# A minibinder against an ACB domain-containing protein

Our starting point was a helical minibinder of 87 residues, which sat across a loop and the adjoining helix of its target, an ACB domain-containing protein.

The starting design: MLEALRKLYSRVDNGGSMSIKEAEKEAVDILNKEALAFFALTGLSPARRKSLRKEMIKIIYKFFKKNANDHQAITAFLKQLIKELSQ

The target: MPAETSNPVFNNAANEEVQKLPEMGINLSNDQLLKLYGYYKIATGCDITKESAPGMFNIRQKEKWRSWKAKVDEGNTAEQAQEKYIQLVEEYKKGKKSGQ

A model of the two together, with the target as the first chain:
């Protein structure tokens, strides 16, 4: 489901720019995807207290929840998470295009 | 790893003479031997795979210590562990 926040720059980063990365030859690592996921949940107004923690050994859901909870614990507001998400997408676009 | 854990579960569940202490040792040995390769299929970083294995082993030790005389609880725990790792 596309992001529909009041921040059009974030909406574009999430709905368009991230989806186009593979066409640009950029394949994000699992760690990079998890980091984006954690900020996305806060940026879109999801409330972690309204969701059940995943099972102790359900690895995929546990890692996603761990990323989200860590960023909640840092005290990120939705606006801060939106900005950090935008910055990460720009960083990933630059890091993958350079042989630097 | 799942196959090894399922065989362990079967030996514990089917009324075998395996003690709770033996079951604990085998579960931990299976994770030490096979978890990193299993987690590699998830795409997690090498460092996270090692940290996750350590975390899971700690959970196993804690559960077995708390339930050291409760064979039914140990059997149910192994069943749930396998179920969740299969997801």
């Amino acid at each position: 489901m596309p992001a529909e926040t009041s921040n059009p720059v974030f909406n574009n980063a999430a709905n368009e720019e991230v989806q186009k990365l593979p066409e640009m030859g950029i394949n994000l690592s699992n760690d990079q995807l998890l980091k984006l996921y954690g900020y996305y949940k806060i940026a879109t107004g999801c409330d972690i207290t309204k969701e059940s923690a995943p099972g102790m050994f359900n690895i995929r859901q546990k890692e996603k929840w761990r990323s989200w909870k860590a960023k909640v614990d840092e005290g990120n507001t939705a606006e801060q998470a939106q900005e950090k998400y935008i910055q990460l997408v720009e960083e990933y676009k630059k890091g993958k295009k350079s042989g630097q | 790893m799942l196959e090894a854990l399922r065989k362990l579960y079967s030996r514990v569940d089917n009324g075998g003479s395996m003690s709770i202490k033996e079951a604990e040792k085998e579960a931990v040995d299976i994770l030490n031997k096979e978890a990193l390769a299993f987690f590699a299929l998830t795409g997690l970083s090498p460092a996270r795979r090692k940290s996750l294995r350590k975390e899971m082993i700690k959970i196993i030790y804690k559960f077995f210590k708390k339930n050291a005389n409760d064979h039914q609880a140990i059997t149910a725990f192994l069943k749930q562990l396998i179920k969740e790792l299969s997801q």

The binder's third and fourth helices gathered around Phe57 in the target's loop. Next door, binder Phe39, Leu52 and Leu85 lay against target Ile59, while binder Glu55 and Arg48 formed salt bridges with target Lys62 and Glu63. Keep in mind that both chains had a Met56 and an Ile59.

Every structure and binding outcome here was computed, with no measured affinity behind it. Each design was built on the best design so far, initially the starting one, and only improvements were carried forward.

## The rim and its polar contacts

The first design combined Gly43Trp and Met56Gln. Binder Gly43 had grazed target Asn30, and binder Met56 had rested on target Phe57. Relative to the start, the pair made a poorer predicted binder. No reliable pose emerged. A bulky ring in a loop or a polar amide beside an aromatic group could each have been responsible.

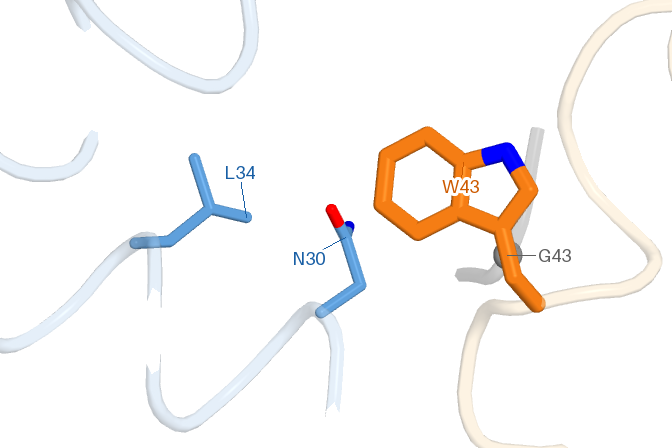
Gly43Trp is laid onto the earlier pose near target Asn30 and Leu34, with the old residue gray, the new one orange and the target's residues blue. The close-ups each come from a single predicted structure, whose polar contacts are dashed; the text follows the consensus of the predictions, so the two can differ.

Gln87Lys changed the binder's last residue, which had hydrogen-bonded to target Asn58. Introduced into this binder, it was a setback for predicted binding. The complex became uncertain, perhaps because lysine adds a charge and, unlike an amide, cannot accept a hydrogen bond.

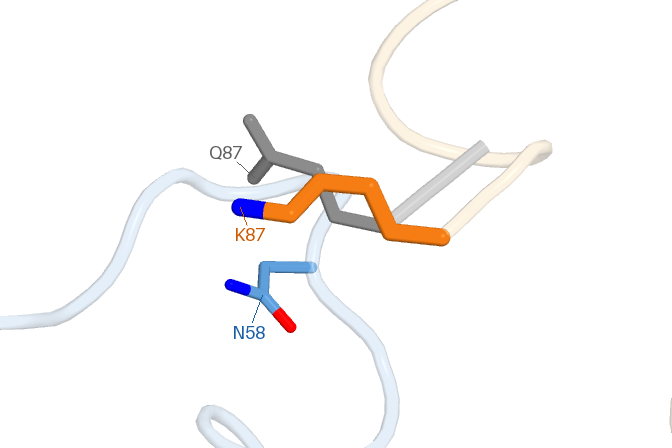
Gln87Lys is shown with target Asn58.

Leu44His replaced a binder loop residue that had leaned against target Glu63. So, this design versus the start: it was predicted to bind more weakly. Its placement was unclear, but leucine may have suited the carbon stem of the glutamate better than a polar ring did.

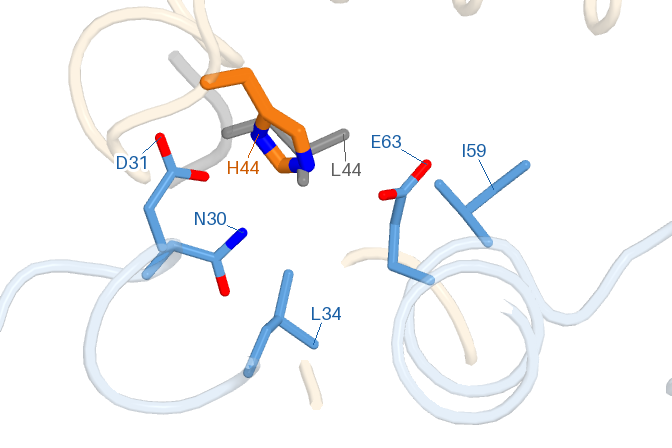
Leu44His is shown among target Asn30, Asp31, Leu34, Ile59 and Glu63.

Next came Leu52Ser with Glu84Phe. The leucine had touched target Ile59 and Lys62. The glutamate had lain against target Gly55 and Phe57, hydrogen-bonding to the backbone of target Met56 and Phe57. Together, the substitutions lowered computed binding relative to the start. There was no dependable structure to inspect, though serine offers less hydrophobic surface and phenylalanine cannot make those hydrogen bonds.

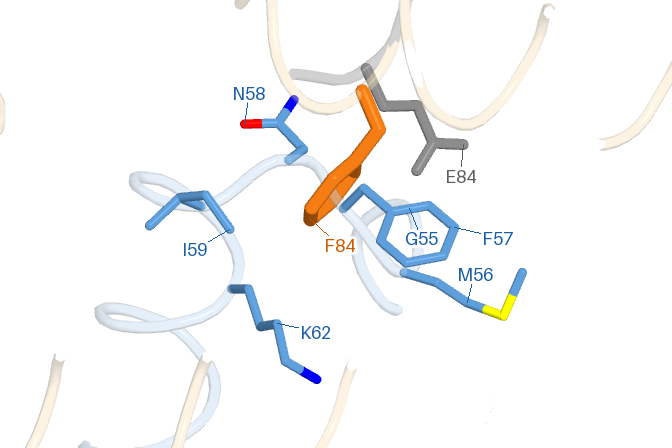
Glu84Phe is laid onto the earlier pose beside target Gly55 through Ile59 and Lys62.

Arg48Tyr replaced the arginine that had paired with target Glu63 and also lain against target Arg66, a like charge. For predicted binding, this was a step back. The binder found no convincing position, and I would infer that losing the salt bridge outweighed any relief from repulsion.

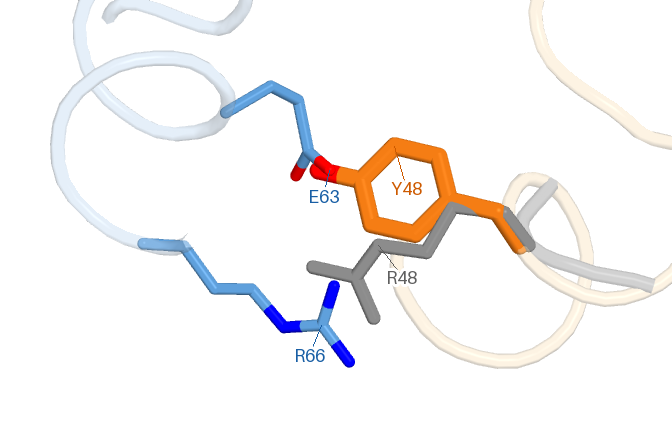
Arg48Tyr is laid onto the earlier pose near target Glu63 and Arg66.

Glu84Tyr changed only the glutamate that had bonded to the backbone of the target's loop. How did it compare with the start? It was expected to bind less tightly. Its pose was unresolved, but a carboxylate is a good partner for backbone NH groups, and a large phenol probably could not take its place.

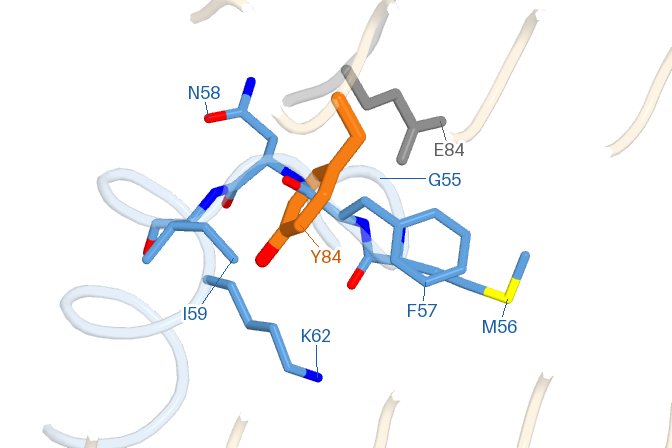
Glu84Tyr is laid onto the earlier pose beside target Gly55 through Ile59 and Lys62.

## Beside the target's loop

Ile59His altered a residue on the binder's third helix that had touched target Met56 and Phe57. Relative to the start, it made a far better predicted binder, and this became the best design so far. Histidine kept both neighbors. Elsewhere, binder Phe38 and Thr42 came against target Ile59, while binder Glu84 lost its hydrogen bond to the backbone of target Met56. A flat ring may have fitted beside the target's methionine and phenylalanine better than a branched chain, though the contacts do not fully explain so large a gain.

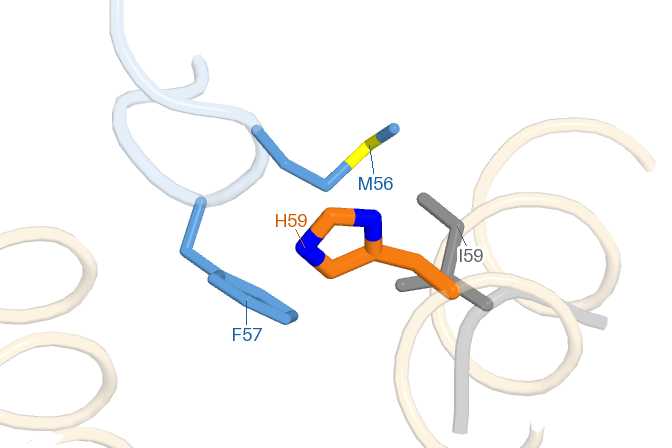
Ile59His is shown with target Met56 and Phe57.

With His59 in the binder, the next design added Glu55Gln and Glu84Lys. Binder Glu55 had paired with target Lys62, while binder Glu84 had touched target Gly55, Phe57 and Asn58 and bonded to the Phe57 backbone. The combination was a large setback for predicted binding. No trustworthy complex formed, plausibly because two carboxylates were removed from partners that suited them.

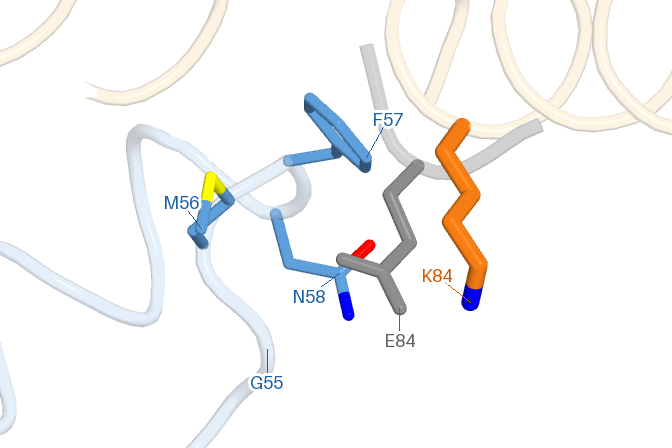
Glu84Lys is shown beside target Gly55, Met56, Phe57 and Asn58.

## Facing the target's charged helix

Arg48Ile returned to the arginine, still bridged to target Glu63, resting on target Arg66 and now near target Lys62. So, isoleucine versus the best design so far: much weaker predicted binding. The pose was uncertain, and a short hydrocarbon presumably left the target's glutamate without its partner.

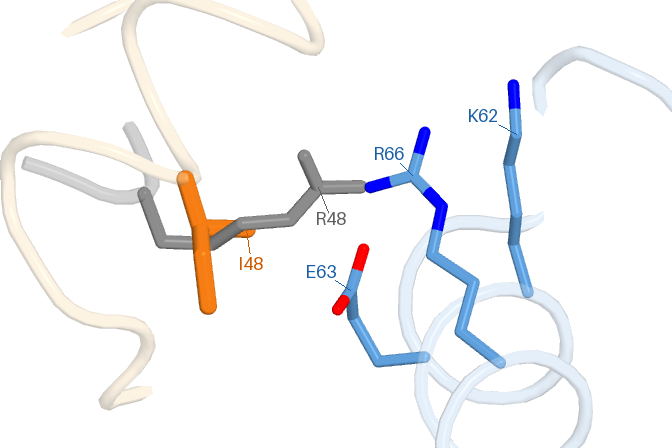
Arg48Ile is shown with target Lys62, Glu63 and Arg66.

Arg48Lys exchanged that same partner of target Glu63 for another positive residue. Compared with the best design so far, it made a far poorer binder in the predictions. It could not be placed reliably either. Charge alone was apparently not enough, and arginine's reach or its broad guanidinium group may have mattered.

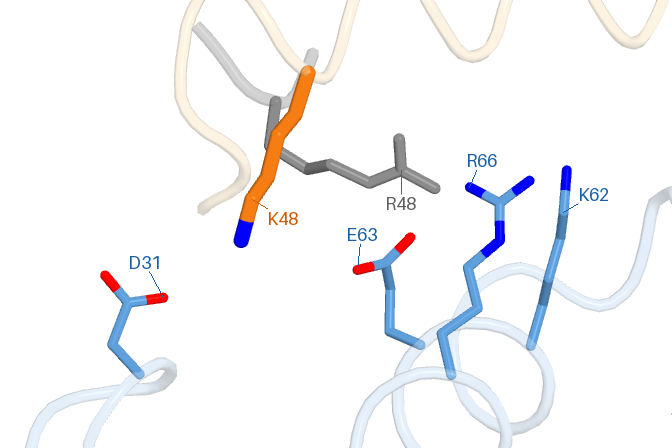
Arg48Lys is shown with target Asp31, Lys62, Glu63 and Arg66.

Arg48Ser came with His59Tyr, changing both the bridge to target Glu63 and the ring against target Met56 and Phe57. Introduced together, they were a severe blow to computed binding. No clear arrangement emerged. Losing the arginine could have accounted for this alone, so we learned little about tyrosine.

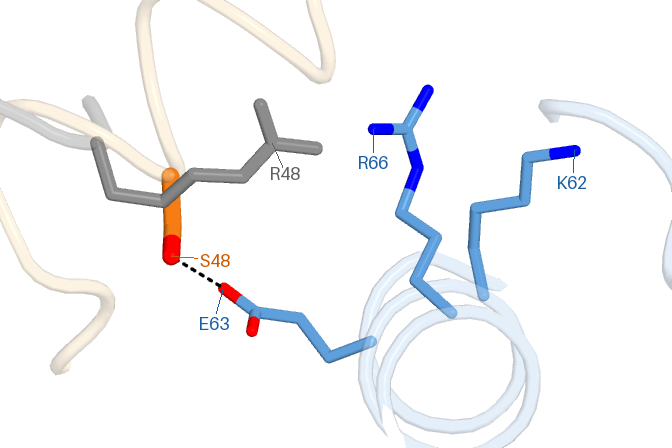
Arg48Ser is shown with target Lys62, Glu63 and Arg66.

## The hydrophobic center and its edges

Phe77Val replaced a ring on the binder's fourth helix that had met target Phe57. Set against the best design so far, this one was predicted to bind far more weakly. Its position was left in doubt, and valine was probably too short to stand in for the contact between rings.

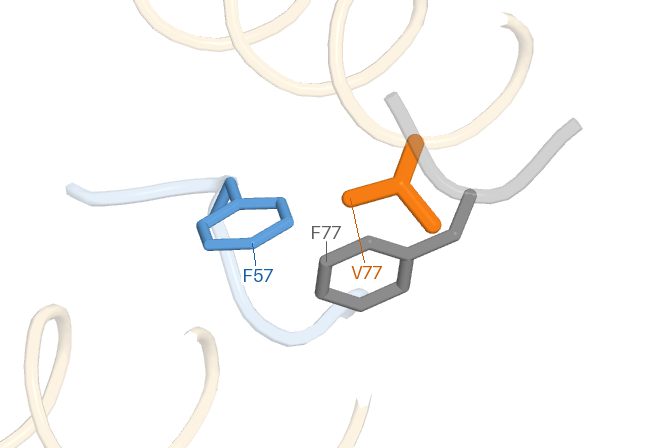
Phe77Val is shown with target Phe57.

Met56Leu was paired with Glu84Ser. The binder's methionine had by now spanned target Met56, Phe57 and Ile59, and its glutamate had held the backbone of target Phe57. The pair made a much poorer predicted binder than the best design so far. There was no credible pose, and either serine's short reach or leucine's branching could have been the cause.

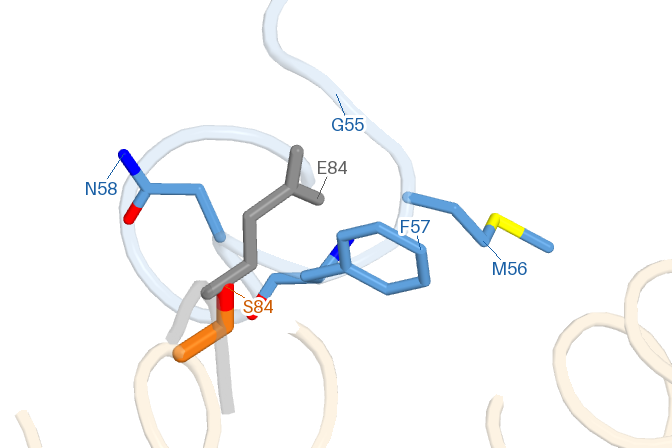
Glu84Ser is shown beside target Gly55, Met56, Phe57 and Asn58.

Ser45His and Met56Trp changed a loop serine that had brushed target Asp31, along with that same methionine. In this binder, they were a major setback for modelled binding. Histidine still only skimmed the aspartate, and tryptophan kept the methionine's neighbors. Binder Glu84 gained a hydrogen bond to the backbone of target Asn58, but binder Leu52 and Glu55 lost target Lys62, and binder Leu85 lost target Phe57. The larger ring may have shifted the interface, although its effect was not isolated.

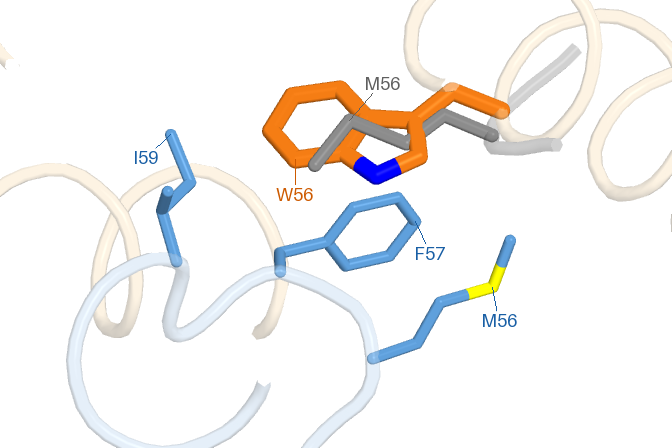
Met56Trp is shown against target Met56, Phe57 and Ile59.

Leu44Glu and Gln87His replaced the leucine against target Glu63 and the glutamine bonded to target Asn58. And this pair versus the best design so far? Predicted binding was far weaker. The complex was unresolved, but two neighboring glutamates might have repelled each other, and histidine might have missed the hydrogen bond.

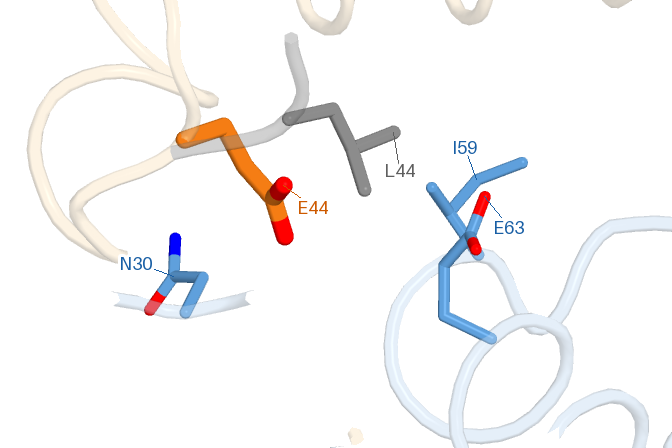
Leu44Glu is shown with target Asn30, Ile59 and Glu63.

## Around the target's Ile59

Thr42Phe came with Leu81Met. The threonine had touched target Ile59, and the leucine target Phe57. Relative to the best design so far, they made a better predicted binder, and both were carried forward. Binder Phe42 reached target Arg60 as well as Ile59, while binder Met81 stayed on target Phe57. The ring's wider coverage was a plausible reason, but the flexible methionine may also have contributed.

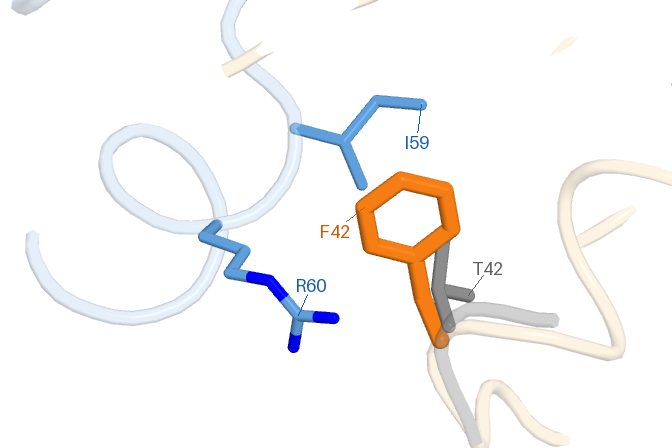
Thr42Phe is shown with target Ile59 and Arg60.

Phe42Ser then replaced the ring lying on target Ile59 and Arg60. Introduced into the new best design, it was a setback for predicted binding. Serine made only glancing contact with target Asn30 and Ile59, and binder Leu85 slipped off that isoleucine. This suggested that a large nonpolar surface was useful here.

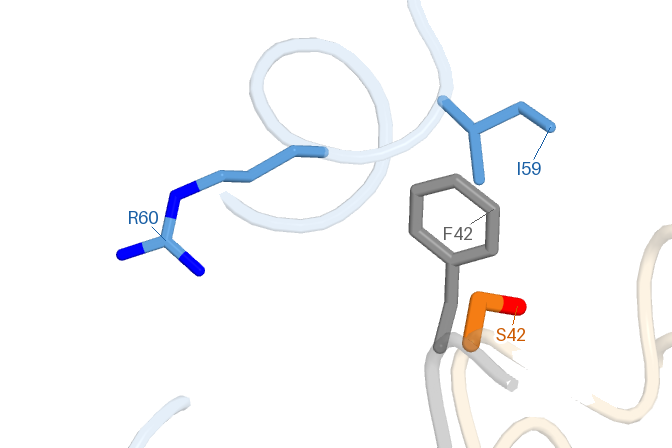
Phe42Ser is shown with target Ile59 and Arg60.

Leu52Thr changed the leucine resting on target Ile59 and Lys62. So, threonine versus the best design so far: it was predicted to bind more weakly. It kept no lasting contact with the target, probably because it was too short to reach.

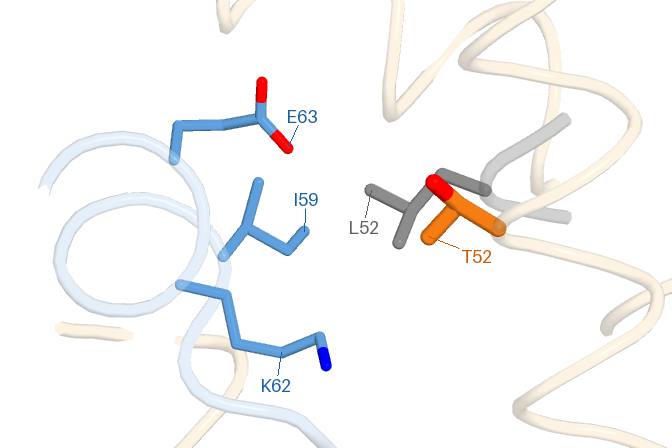
Leu52Thr is shown with target Ile59, Lys62 and Glu63.

## The interface as a whole

The best design overall carried Thr42Phe, Ile59His and Leu81Met, and it was predicted to bind far better than the start.

Its sequence: MLEALRKLYSRVDNGGSMSIKEAEKEAVDILNKEALAFFALFGLSPARRKSLRKEMIKHIYKFFKKNANDHQAITAFLKQMIKELSQ

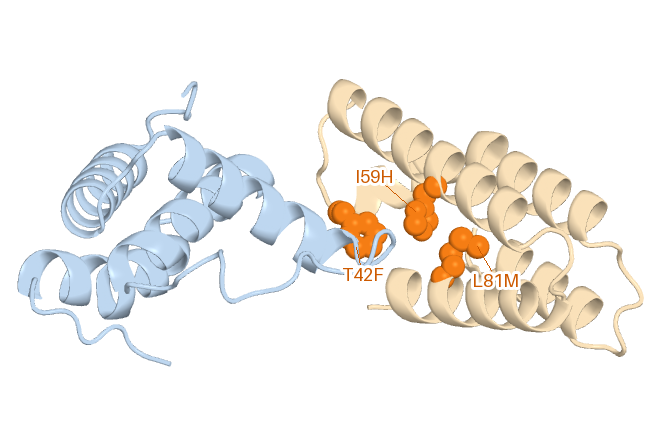
The whole final complex is shown with the target pale blue, the binder pale orange and the side chains that differ from the start as orange spheres.

So what did this target want? At the center, the predictions favored a close-fitting surround for target Phe57: histidine at binder position 59 and phenylalanine at 77, accompanied by binder Met56, Met81 and Leu85. Over target Ile59, they favored hydrophobic side chains with enough reach, namely binder Phe42 and Leu52, alongside Phe38 and Phe39.

Around that center, they favored specific partners: binder Arg48 and Leu44 for target Glu63, binder Glu84 for the loop backbone, and binder Gln87 for target Asn58. Binder Glu55 paired with target Lys62, though it was never changed alone. The predictions argued against shrinking binder positions 42, 52 or 77, making 44 polar, putting a ring at 84, or replacing the arginine at 48, even with lysine.